Designing a minibinder against RpfG

The binder covered a patch of helices and loops on the cyclic di-GMP phosphodiesterase response regulator RpfG from Halodesulfovibrio, where hydrophobic side chains lay among charged groups and two proline-bearing loops. Every structure here was predicted, and every verdict on binding was computed from those models rather than measured.

Target sequence: MAYVDTVNRLAQAVEYKDEATGHHVLRICFFSAILAHSLGLSNEKVLRIYNSAAMHDVGKISIPDSILLKPGPLTTEEFEIMKTHTTVGAKLLANSKSSLLETGHIIALNHHERWDGTGYPNGLTDTNTPIEGRIVGLVDVYDALRSERPYKKPYSMEKTTAIIRNSSGKHFDPKLVKAFFENLSRFAHVDEILRNPDQQDIEILFKEVLPDCTLTHSSSITTIL

Starting binder, 63 residues: MKEEIKAMIRRYWDSGMDFDSIEIFRAQERDYLQPKGEEGRKIAKEYYDLFEKEFEKFKKEKQ

The binder's second helix ran across the patch, from target I163 past V141 and A144 to M82. The following loop and third helix met the target loops around P71 and Y151. Each design made one or more swaps in the template, meaning the best binder up to that point.

The first design made I24→V in the second helix, where the isoleucine touched target V141, I163, H171 and F172. With this swap made, predicted recognition of the target deteriorated. Valine kept V141 and H171 but lost the other two, suggesting that this hydrophobic hollow needed the longer side chain.

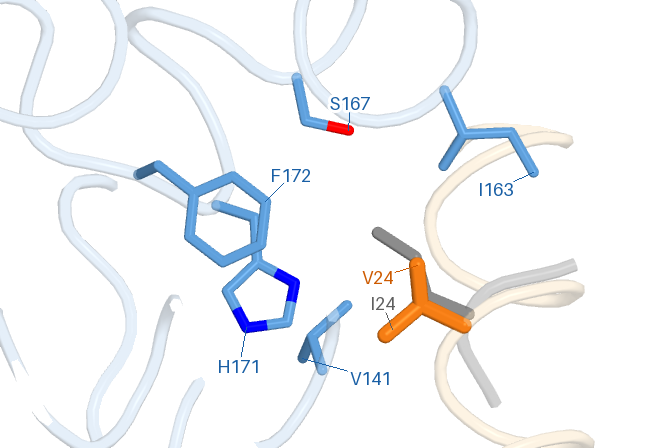
I24→V, with the old side chain gray, the new one orange, and target V141, I163, H171 and F172 blue. These views use one predicted model apiece and draw its polar contacts as dashes; only those that persist from model to model count as bonds in the text.

Q28→M replaced a glutamine resting against target V141. This left modelled affinity about as it was, and the swap was not kept. Methionine held that contact and added target D140, so the amide seemed dispensable.

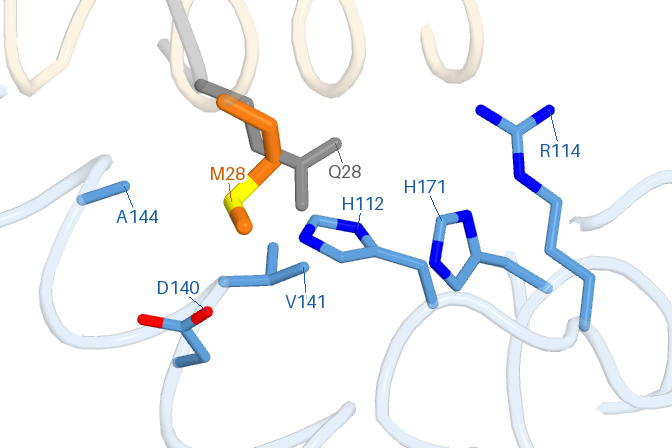
Q28→M beside target D140, V141 and A144.

Next came R30→L, D31→N and Y32→F. The arginine touched target A144, and the tyrosine lay against target L74 and M82. The aspartate paired with target K60 but also sat near the target's acidic D18, D57 and D140. Together the swaps were expected to raise affinity, and this design became the template. L30 met target Y151, while N31 touched target A144 and hydrogen-bonded to R149. F32 settled among target K60, I63, L68, M82 and H85, its backbone bonding to K60. Relief of charge repulsion and better burial of the ring were both plausible, though no swap could be credited alone.

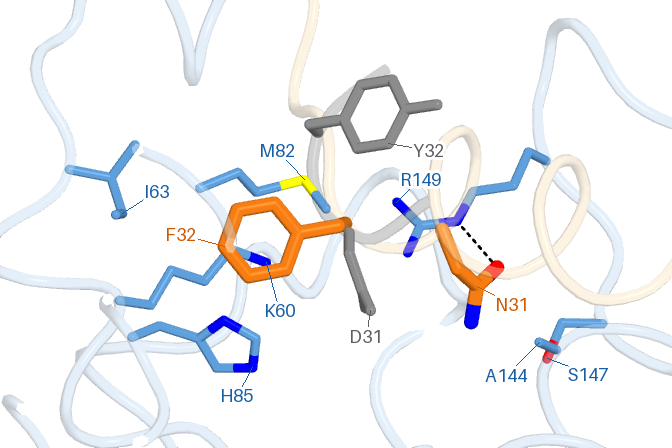
Y32→F and D31→N with target K60, I63, M82, H85, A144 and R149.

Another design combined F25→H, F32→Y and R41→K. Binder F25 touched target F79, F32 occupied its pocket, and R41 now met target P150 and formed a salt bridge with E19. Judged against the template, the set conferred diminished predicted binding. Histidine kept its neighbour, while lysine lost the salt bridge. Tyrosine gained a hydrogen bond to target H112 but left I63 and L68, perhaps because accommodating its hydroxyl shifted the ring.

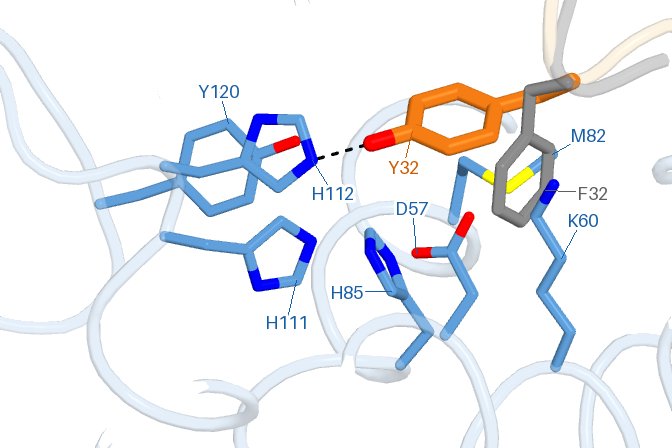
F32→Y among target K60, M82, H85 and H112.

R26→L, F32→K and Q34→I changed an arginine then lacking a steady partner, the pocket phenylalanine, and a loop glutamine that touched target Y16 and bonded backbone to backbone with L68. Once they were made, computed recognition deteriorated sharply. L26 only grazed target Y155, and I34 touched target L69 without the backbone bond. K32 retained packing only with target M82 and brought a positive charge near K60, a likely contributor to the loss.

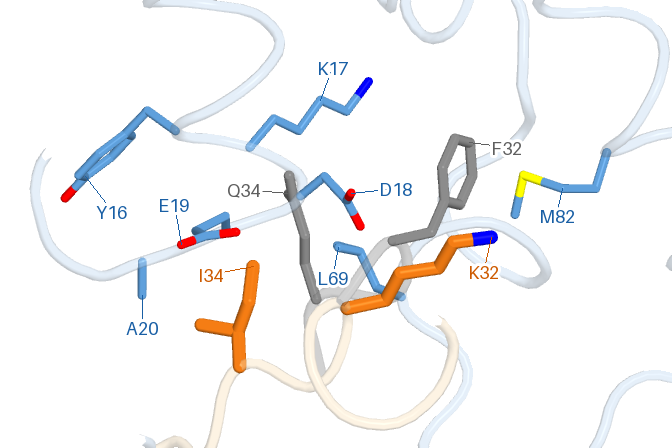
Q34→I and F32→K with target Y16, L69 and M82.

R41→H, in the third helix, replaced the arginine that paired with target E19 and leaned on P150. This swap improved predicted affinity and was carried into the template. Histidine gave up the salt bridge but touched both target P150 and Y151, while binder L30 moved from target Y151 to K152. A compact ring probably suited this proline and tyrosine surface better than a long, flexible charged chain.

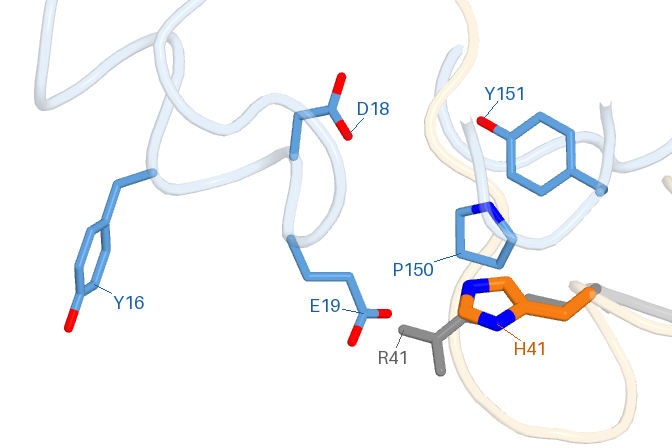
R41→H near target E19, P150 and Y151.

The new template then received E4→F, F25→L and N31→F. The glutamate skimmed target P73, the phenylalanine touched target F79, and the asparagine held target A144 and R149. These swaps in the binder were expected to lower affinity. F4 and L25 kept the same neighbours, but F31 lay against target P73 with a backbone bond to Y151, and binder F32 lost target I63 and L68. The bulky ring at 31 may have forced the binder to sit differently.

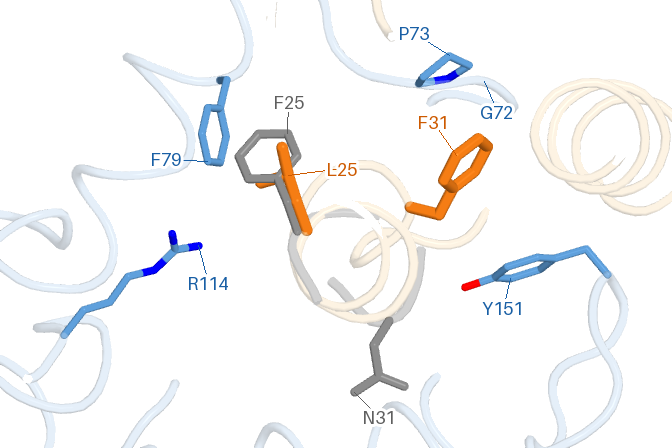
N31→F and F25→L, the old binder overlaid on the new pose, with target P73, F79 and Y151.

D18→H, F32→Q and K45→H altered an aspartate paired with target K170, the pocket ring, and a lysine lying on target Y151. Relative to the template, they gave greatly diminished binding in the model. H18 still touched K170 without the salt bridge, and H45 added a bond to the backbone of target P150. Q32 kept only target M82, suggesting that even an uncharged polar group filled the pocket poorly.

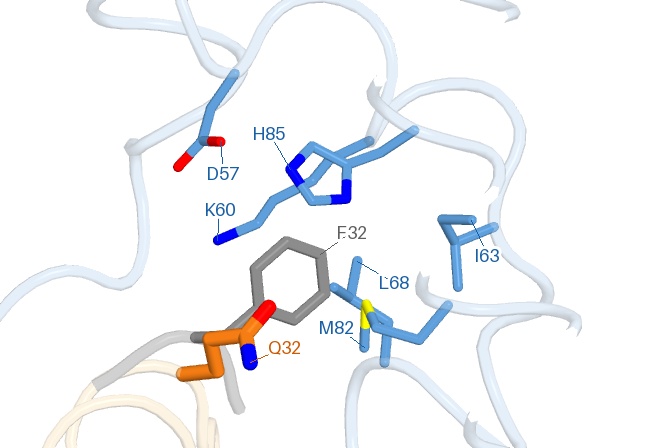
F32→Q with target K60, I63, L68, M82 and H85.

D18→E, N31→Y and Y47→V involved the binder's salt bridge to target K170, its bonds to target R149, and a tyrosine covering target G72 and P73. With all three in place, predicted recognition worsened. E18 and V47 preserved their partners, whereas Y31 found no stable contact, which made position 31 the likeliest cause.

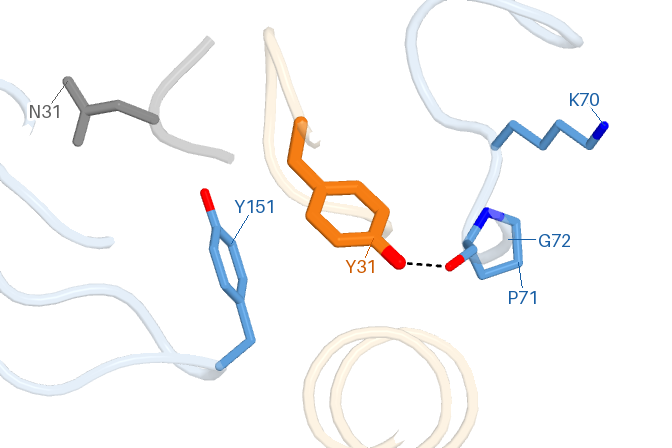
N31→Y, the old binder overlaid on the new pose, with target K70, P71, G72 and Y151.

E4→I changed a first-helix glutamate that just brushed target P73. Computed affinity stayed much as it was, and the template was retained. Isoleucine sat more fully against the proline, but this peripheral contact apparently counted for little.

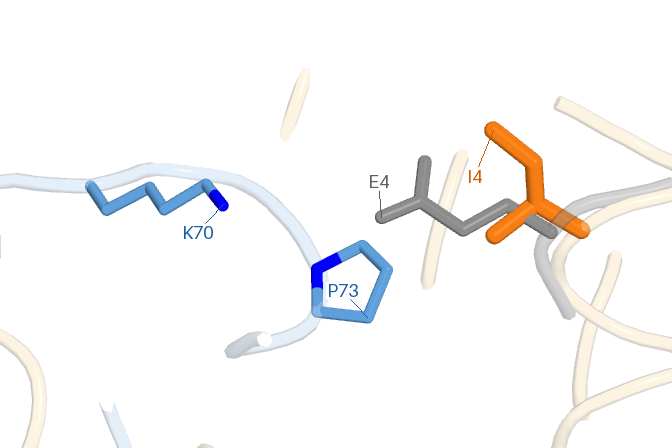
E4→I beside target K70 and P73.

E4→K, F32→Y and Y48→H replaced that same glutamate, the pocket ring, and a tyrosine touching target K152. The combination was expected to reduce affinity. K4 had no lasting partner, and H48 shifted to target Y151. Y32 touched target F79, M82 and H112 and bonded to Y120, while binder N31 lost its backbone bond to target R149. Again, a hydroxyl at 32 seemed to gain a polar partner at the expense of the original fit.

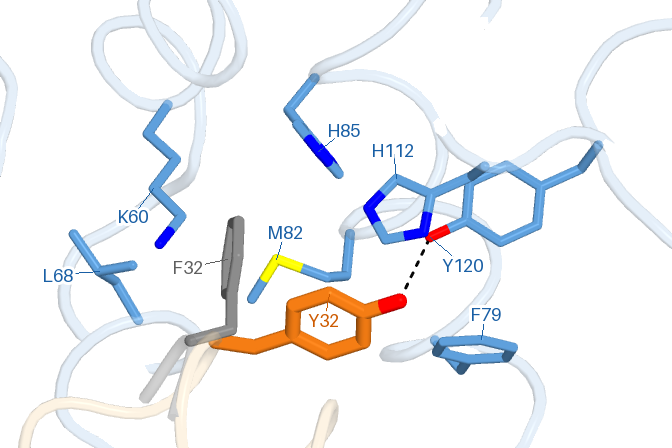
F32→Y with target F79, M82, H112 and Y120.

E29→N shortened a glutamate that lay against target L74 and hydrogen-bonded to its backbone. Judged against the template, it weakened predicted binding. Asparagine merely brushed target F79, binder N31 lost its backbone bond to target R149, and binder F32 lost target I63. The glutamate's reach probably helped seat this end of the helix.

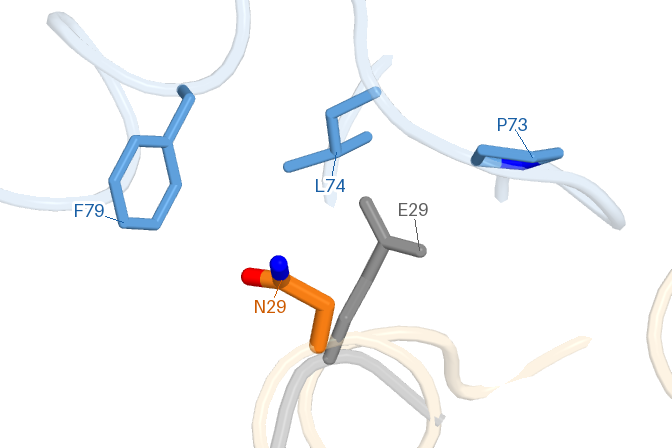
E29→N near target P73, L74 and F79.

D20→Y replaced an aspartate that touched target I163 and bonded to N166. With the swap made, modelled recognition continued essentially unaltered, and it was not adopted. Tyrosine rested on both residues, its packing perhaps offsetting the lost hydrogen bond.

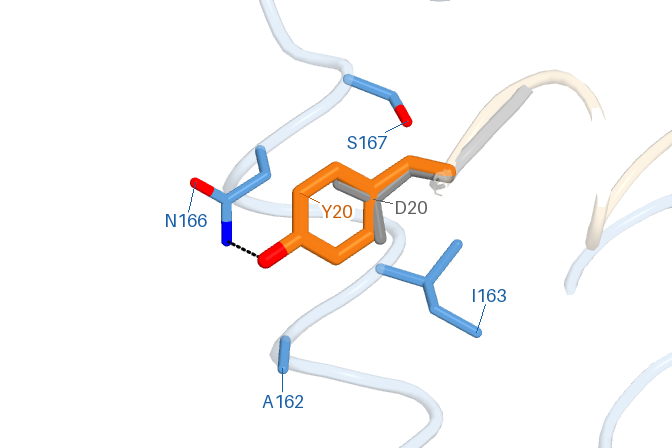
D20→Y beside target I163 and N166.

R11→E, S21→N and F32→L changed an arginine skimming target L74 and T76, a serine just reaching target R114, and the pocket ring. They left predicted affinity about where it stood, so the template remained. E11 had no steady contact, and N21 bonded to target R114. L32 kept target K60, M82 and H85 along with the backbone bond. Leucine thus looked a workable hydrophobic substitute, although new bonds elsewhere could have masked a cost.

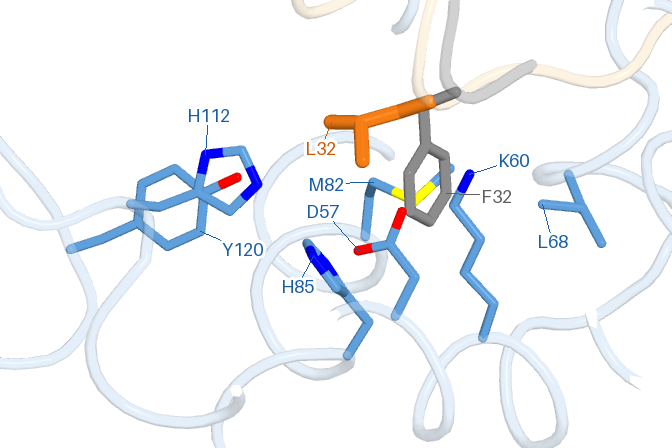
F32→L among target K60, L68, M82 and H85.

D18→A, F32→D and H41→L replaced the partner of target K170, the pocket ring, and the histidine on target P150 and Y151. These swaps were expected to lower affinity. Leucine kept both neighbours, but alanine lost the salt bridge. D32 paired with target K60 and gave up all the pocket packing, for which a charge pair was probably poor compensation.

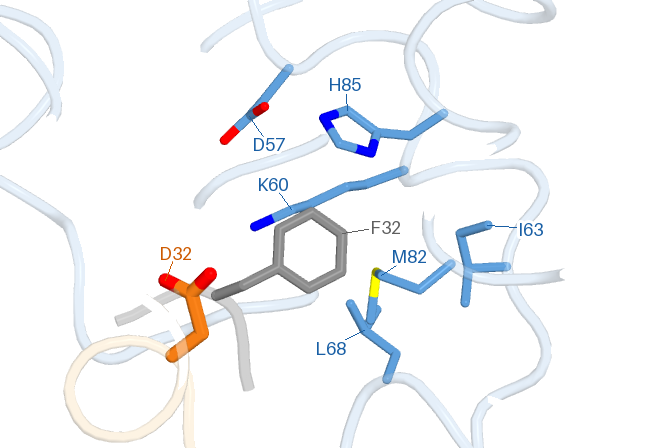
F32→D with target D57, K60, I63, L68 and M82.

R11→Y changed the first-helix arginine at the fringe of target L74 and T76. Compared with the template, it conferred no appreciable change in predicted binding and was not kept. Tyrosine scarcely reached T76, and was presumably too remote to matter.

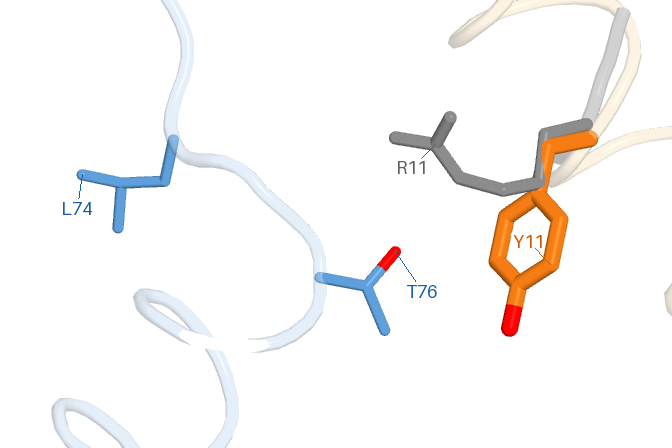
R11→Y near target L74 and T76.

The best design overall carried R30→L, D31→N, Y32→F and R41→H. Its predicted binding was far better than that of the start, and its interface was modelled with confidence.

Final sequence: MKEEIKAMIRRYWDSGMDFDSIEIFRAQELNFLQPKGEEGHKIAKEYYDLFEKEFEKFKKEKQ

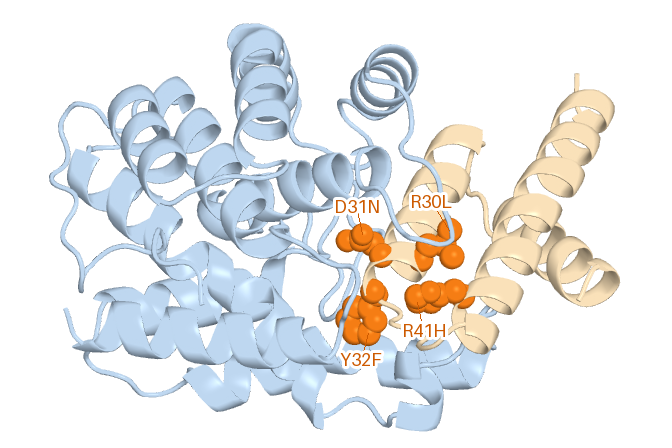
The final complex, with the target pale blue, the binder pale orange, and side chains that differ from the start as orange spheres.

The predictions favored a binder anchored through its second helix, with isoleucine rather than valine at 24 and a hydrophobic side chain at 32, facing target K60, M82 and H85. Phenylalanine served there, and leucine appeared tolerable. Every design that put tyrosine, glutamine, lysine or aspartate there fared worse, although each carried other swaps too. At binder position 31, beside acidic target residues, the models favored a small neutral amide over an acid or a large ring. They also preferred glutamate to asparagine at 29, reaching the backbone of target L74, and histidine to arginine at 41, against target P150 and Y151.

Leucine at 30 came with an improved design but was never tested alone, and neither was the salt bridge from binder D18 to target K170. Single swaps at binder positions 4, 11, 20 and 28 made little difference. The changes to avoid, on these predictions, were shortening 24 or 29, crowding 31, and putting polarity or charge at 32.